The target is an OmpH family outer membrane protein from Bacteroidota.

Target sequence: MKKLSILFLSTFFLFSCNQGKTAFVDSLKLLKDYKETQDIQKKFEKKSDSLKAGFDALSQNFQKDVQDYQSKMAKMSDKVKQETEQNLVGRQQQIQQMQQVEGQRFQQESQASMDSLLSKVKKFVSQYGKDNGYDYIFGSNETQNILYGSEKNDITATILEALNKAYETKK

Starting binder: MSARERARARLEKLLSENYPERADEYMKAFDKIAEKGDLEDVLYKYQFYLLDVLPPNDPEKVNKAMALVEELIDELD

Structure prediction before any mutation:
Amino acid sequence: MKKLSILFLSTFFLFSCNQGKTAFVDSLKLLKDYKETQDIQKKFEKKSDSLKAGFDALSQNFQKDVQDYQSKMAKMSDKVKQETEQNLVGRQQQIQQMQQVEGQRFQQESQASMDSLLSKVKKFVSQYGKDNGYDYIFGSNETQNILYGSEKNDITATILEALNKAYETKK
Amino acid sequence: MSARERARARLEKLLSENYPERADEYMKAFDKIAEKGDLEDVLYKYQFYLLDVLPPNDPEKVNKAMALVEELIDELD
């Protein structure tokens, strides 16, 4: 009776012991291969190239004006030389100010876009974990926070496919 | 009234007040730039145009014009 009771109690604990469901994703691979990440990167690469082309054109036009002044200054009065130089200095200062303002805007916009993307990905993975009965889904990164994960628990490809499908459907 | 039409009206008002002799030229350039691209692309290209063509001898007027374009870009968010 006592031996049977001990066996029954041990069997009950074995049957009631549930293992938590866990997985991991390679966060760098996920973001690299995520289509929205690529589209955001292409958008800001295009914007960066457009800004660079605009400032290069402004600089070229400014250099032409400087060279034109240098070619004509010997025949100018001191008053006209002073006014022309003040205008050239003023234009250079305006170009530099715009470079600073647009550089700051570009950095802020690109950071805000990436932060919004990361928030969307985190929310998607969180909802995926809830919908599929996961206790934890870990993100691996370059800091070696996961030294080993079995292939069975690597859901990077599954999450990536679901993210890209959701993105393309809303696009 | 569309966002493009509102942006154009605000630019035309400011440029006509500060540059009455050349405002028509500046607004024709806006319309030419606006033929292609969305409003964000148009405003960035116009920003570079104005900085290139506005006379630098009155920096307060230049600053007002550039500040308006920057404000219009910020409002697109």
């Amino acid at each position: 009776m006592k031996k049977l009771s001990i066996l029954f109690l041990s069997t009950f604990f074995l049957f009631s012991c549930n293992q938590g469901k866990t997985a991991f994703v390679d966060s760098l691979k996920l973001l690299k291969d995520y289509k929205e990440t690529q589209d955001i990167q292409k958008k800001f690469e295009k914007k960066s190239d457009s800004l660079k082309a605009g400032f290069d054109a402004l600089s070229q036009n400014f250099q032409k004006d400087v060279q034109d002044y240098q070619s004509k200054m010997a025949k100018m009065s001191d008053k006209v030389k002073q006014e022309t130089e003040q205008n050239l200095v003023g234009r250079q200062q305006q170009i530099q100010q715009m470079q600073q303002v647009e550089g700051q805007r570009f950095q802020q916009e690109s950071q805000a876009s990436m932060d919004s993307l990361l928030s969307k990905v985190k929310k998607f993975v969180s909802q995926y974990g809830k919908d599929n009965g996961y206790d934890y889904i870990f993100g691996s990164n370059e800091t070696q926070n996961i030294l080993y994960g079995s292939e069975k628990n690597d859901i990077t490809a599954t999450i990536l496919e679901a993210l890209n499908k959701a993105y393309e459907t809303k696009k | 009234m569309s966002a493009r039409e509102r942006a154009r009206a605000r630019l035309e008002k400011l440029l006509s007040e500060n540059y009455p002799e050349r405002a028509d030229e500046y607004m024709k350039a806006f319309d030419k730039i606006a033929e292609k691209g969305d409003l964000e692309d148009v405003l960035y290209k116009y920003q570079f145009y104005l900085l290139d063509v506005l006379p630098p001898n009155d920096p307060e007027k230049v600053n007002k014009a550039m500040a308006l374009v920057e404000e219009l870009i910020d409002e697109l968010d």

Every effect described here comes from computed structures, and none has been confirmed by experiment.

## Variant 1

Binder E40 forms a salt bridge with target K47, and binder L51 rests against target L58, Q94, I95 and M98. What does E40->K + L51->F do?

The pair is predicted to be strongly deleterious, with no reliable binding pose. Lysine may repel target K47, and phenylalanine may crowd its site, but neither swap is tested alone.

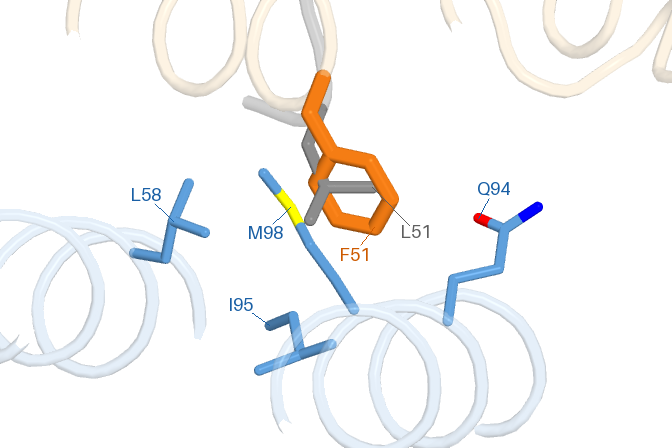
Binder L51->F near target L58, Q94, I95 and M98, with the old side chain gray, the new one orange and target residues blue. In every panel, a dashed line is a polar contact in that particular model; only those that persist from model to model count as bonds in the text.

## Variant 2

Binder Q47 touches target M98 and hydrogen-bonds to target E102, while binder F48 lies against target L51, G54, F55, L58 and M98. How does Q47->M + F48->Q fare?

A large deleterious effect is predicted, and the binder's placement becomes uncertain. Methionine cannot supply that hydrogen bond, and glutamine brings a polar group to a greasy patch. Either could be responsible.

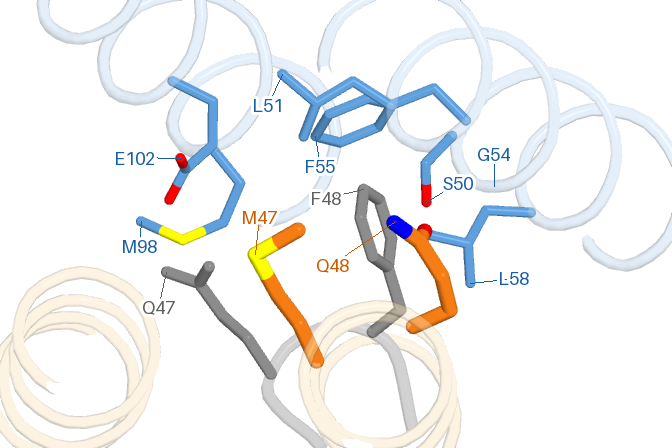
Binder Q47->M + F48->Q beside target L51, F55, L58, M98 and E102.

## Variant 3

Binder Y44 leans on target L51, and binder P59 grazes target Q94. What follows from Y44->H + P59->Q?

The variant is predicted to be neutral. H44 only brushes target E102, while Q59 meets target G90 and hydrogen-bonds to Q94. Gains and losses may cancel, or both may be small. The working design remains the starting binder.

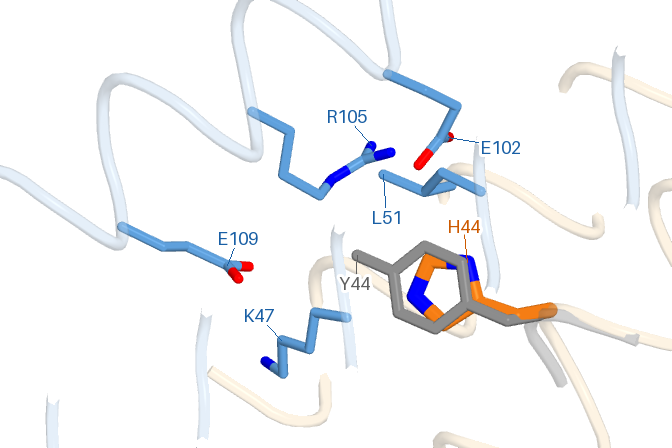
Binder Y44->H near target K47, L51 and E102.

## Variant 4

With binder Y44 on target L51 and binder E70 just reaching target V101 and R105, what is the effect of Y44->A + E70->P?

The prediction is neutral. A44 makes no consistent contact, and P70 skims target R105. This suggests that the tyrosine contributes little at this stage.

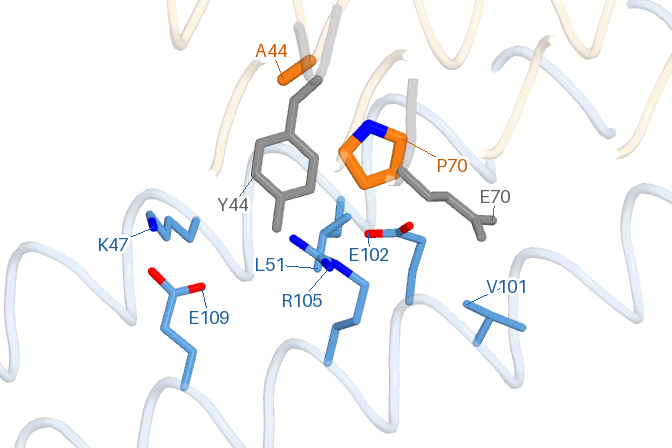
Binder Y44->A + E70->P with target L51, V101 and R105.

## Variant 5

Binder F48 covers the target patch of L51, G54, F55, L58 and M98. What happens with F48->V?

This swap is predicted to be severely deleterious, and no dependable pose emerges. Valine is nonpolar but probably too short to fill the space beside target G54, which has no side chain.

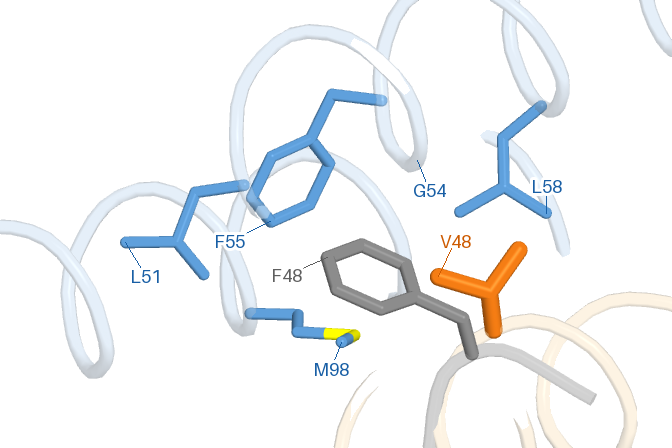
Binder F48->V facing target L51, G54, F55, L58 and M98.

## Variant 6

What about E40->V + F48->L, which alters the binder's salt bridge to target K47 and its contact with the patch around target F55?

The predicted effect is strongly deleterious, leaving the pose unresolved. Valine cannot form the salt bridge, and leucine lacks the ring's broad face. Their shares cannot be separated here.

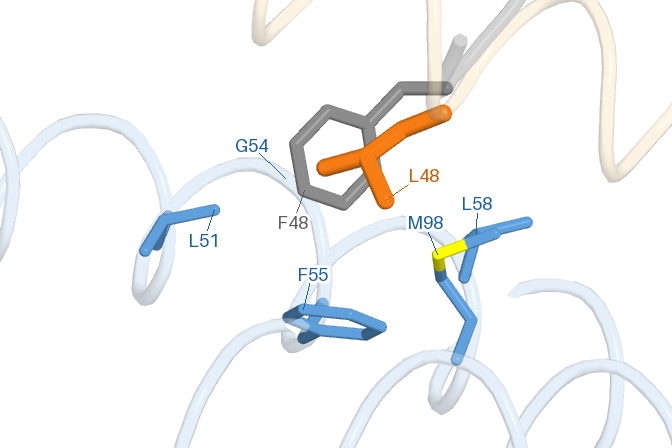
Binder F48->L against target L51, G54, F55, L58 and M98.

## Variant 7

How does F48->E, at the binder position facing target L51, G54, F55, L58 and M98, affect the complex?

It is predicted to be highly deleterious, with no trustworthy placement. Burying a carboxylate among nonpolar groups would strip away its water without offering a compensating charge, a likely cost here.

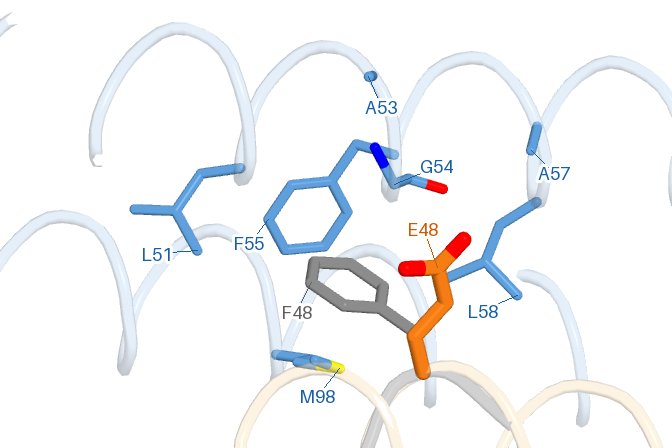
Binder F48->E, overlaid on the earlier design's pose, near target L51, G54, F55 and L58.

## Variant 8

Binder E70 makes only glancing contact with target V101 and R105. What does E70->M bring?

The swap is predicted to be beneficial. M70 settles against both residues, and its flexible, nonpolar chain probably suits the valine and the arginine's hydrocarbon stem better than glutamate does. E70->M enters the working design.

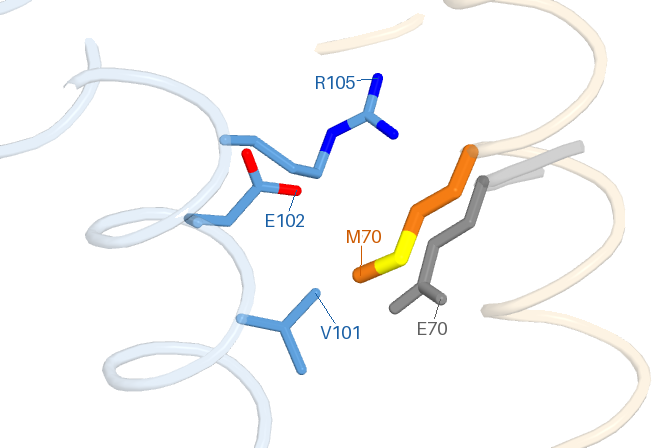
Binder E70->M alongside target V101, E102 and R105.

## Variant 9

In the working design, binder F48 contacts target L51, G54, F55 and L58. What comes of F48->D?

A strongly deleterious result is predicted, without a convincing pose. Aspartate is both short and charged, so it probably neither fills the patch nor tolerates burial there.

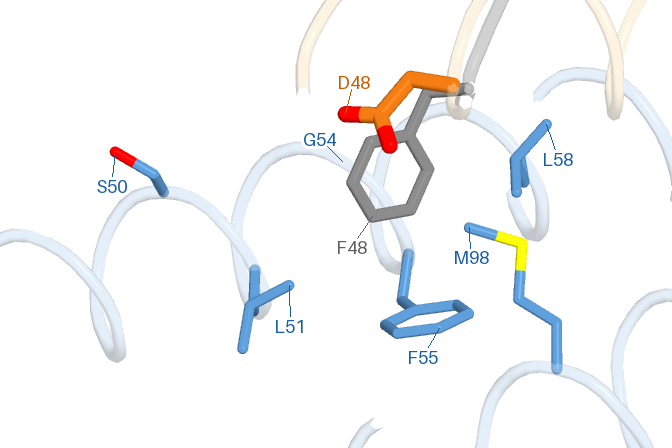
Binder F48->D, overlaid on the earlier design's pose, by target L51, G54, F55 and L58.

## Variant 10

F48->Y adds a hydroxyl to the binder ring that sits on target L51, G54, F55 and L58. How does it fare?

Tyrosine is predicted to be sharply deleterious, and the pose is uncertain. The hydroxyl may lack room or a hydrogen-bond partner. The site seems to select for size and shape as well as nonpolar character.

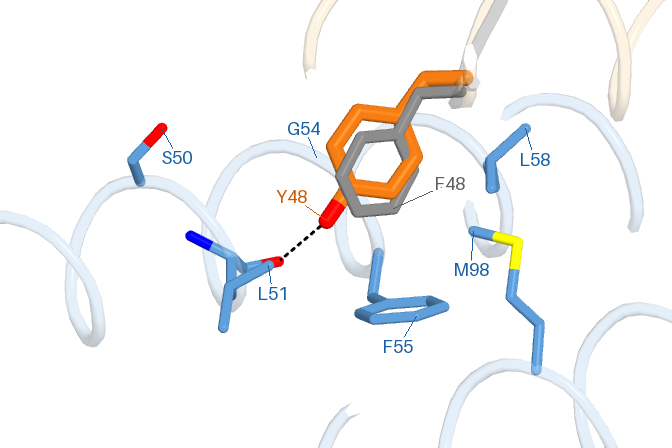
Binder F48->Y next to target L51, G54, F55 and L58.

## Variant 11

Binder R4, in the first helix, has no lasting contact with the target. What does R4->K do?

It is predicted to be neutral. K4 also stays clear of the target and keeps the positive charge, so the interface has little reason to change. The working design keeps R4.

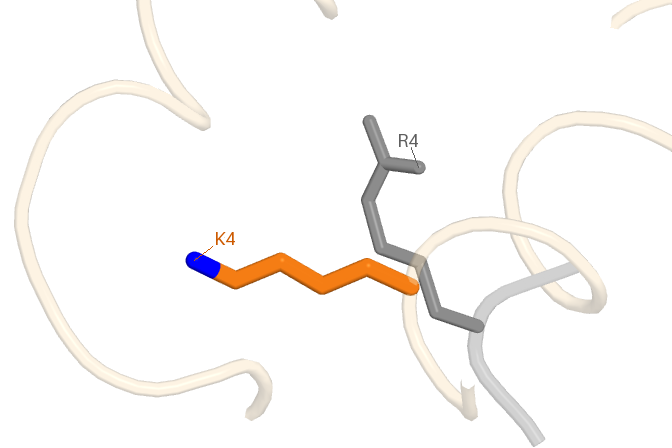
Binder R4->K, with no target residue near enough to draw.

## Variant 12

Binder Y46 has no regular target contact, and binder I73 now only grazes target R105. What is the result of Y46->F + I73->R?

The pair is predicted to be strongly beneficial. R73 forms a salt bridge with target E102, despite lying near the like charge of target R105, while F46 stays off the interface. Binder D38, E40 and D41 gain salt bridges to target K46, and binder L51 loses touch with target Q94 and I95.

The new charge pairs plausibly explain the gain, but F46 could act indirectly through the binder's own packing, so neither swap can take sole credit. Both join the working design.

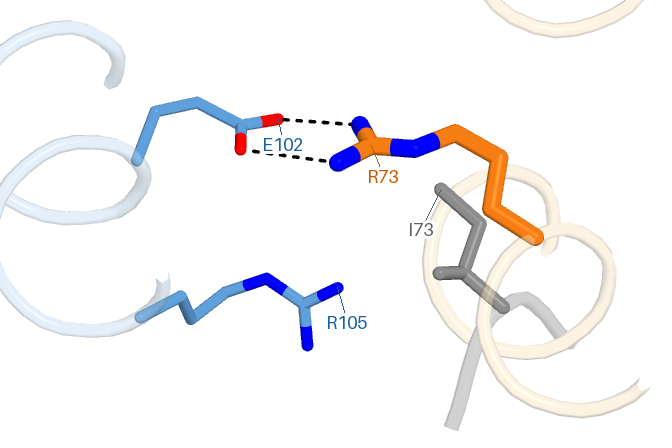
Binder I73->R near target E102 and R105.

## Variant 13

Binder Q47 hydrogen-bonds to target E102, and binder F48 rests on target L51, G54, F55 and L58. What does Q47->N + F48->L do?

The prediction is strongly deleterious. N47 touches target M98 and loses the hydrogen bond, while L48 contacts target G54, F55 and M98 but leaves L51 and L58. The binder shifts, and its D38 and E40 lose their salt bridges to the target's lysines. The smaller side chains may be unable to hold the original alignment.

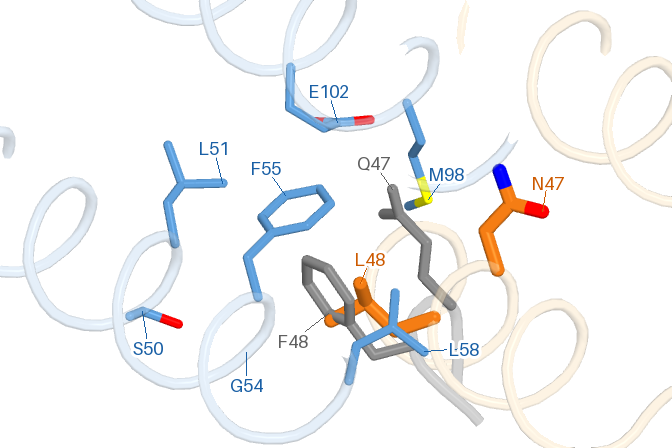
Binder Q47->N + F48->L among target L51, F55, L58, M98 and E102.

## Variant 14

Binder Y44 now lies along target K47, S50 and L51. Binder D74 forms a salt bridge with target R105, close to the like-charged E109. How does Y44->S + D74->W turn out?

Together they are predicted to be heavily deleterious. S44 hydrogen-bonds to target E102, and W74 hardly reaches R105. The pose moves, with binder E40 trading target K46 and K47 for R105. Losing the D74 salt bridge may be the cause, though Y44, replaceable earlier, may matter more now that it touches more of the target.

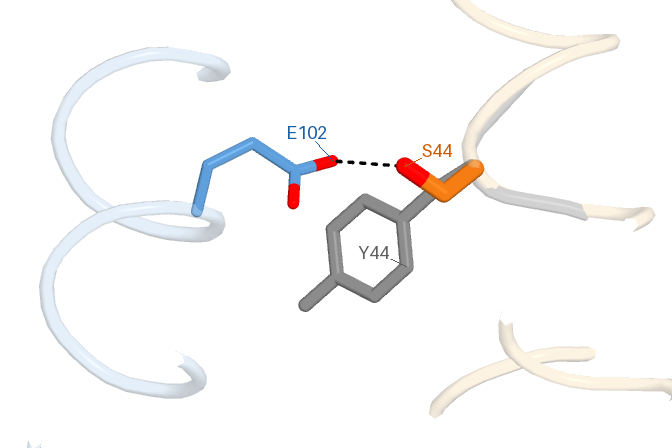
Binder Y44->S near target E102, with the old binder overlaid on the new pose.

## Variant 15

What does F48->L do alone, where the binder's ring meets target L51, G54, F55 and L58?

By itself it is predicted to be strongly deleterious. L48 keeps target G54 and F55 and reaches M98, but loses L51 and L58. Binder D38, E40 and D41 also lose their salt bridges to target K46. Leucine apparently cannot span the patch, which could be enough to explain variants 6 and 13.

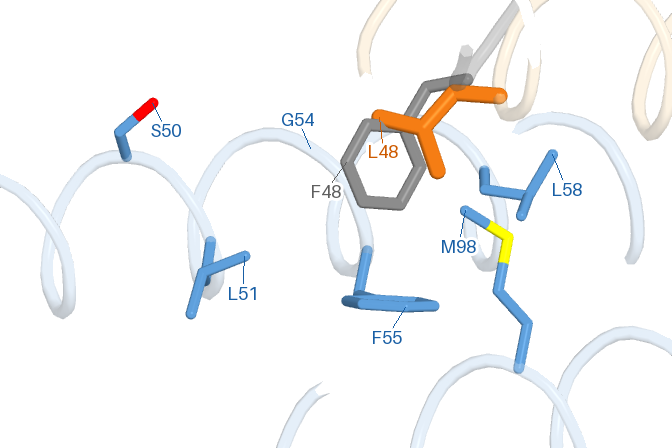
Binder F48->L beside target L51, G54, F55, L58 and M98.

## What the target wants

The best design carries Y46->F + E70->M + I73->R. It is predicted to bind far better than the start, with a confidently modelled interface.

Final binder: MSARERARARLEKLLSENYPERADEYMKAFDKIAEKGDLEDVLYKFQFYLLDVLPPNDPEKVNKAMALVMELRDELD

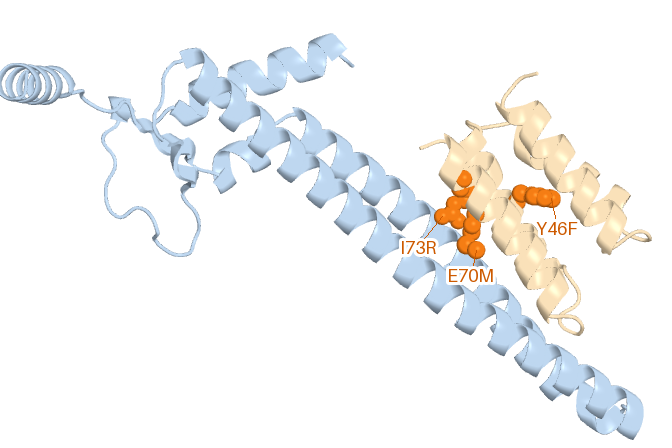
The final complex, with the target pale blue, the binder pale orange and side chains that differ from the start as orange spheres.

The predictions favor phenylalanine at binder position 48, against target L51, G54, F55 and L58. Smaller, polar and charged replacements all fare badly, as does tyrosine. Nonpolar contact continues through binder L51 and M66 on target M98, and methionine is favored at binder position 70, against target V101 and R105.

Around this core, the predictions favor complementary charges: acidic binder D38, E40, D41 and D77 facing target K43, K46 and K47, with binder D52 at target R91 and D74 at target R105. Target E102 takes a hydrogen bond from binder Q47 and a salt bridge from R73, introduced together with F46. None of these polar contacts is tested alone.

Binder position 4 accepts lysine, and position 44 appears tolerant only in the starting design. The predictions argue most firmly against replacing F48, and more tentatively against removing the acids at binder positions 40 and 74.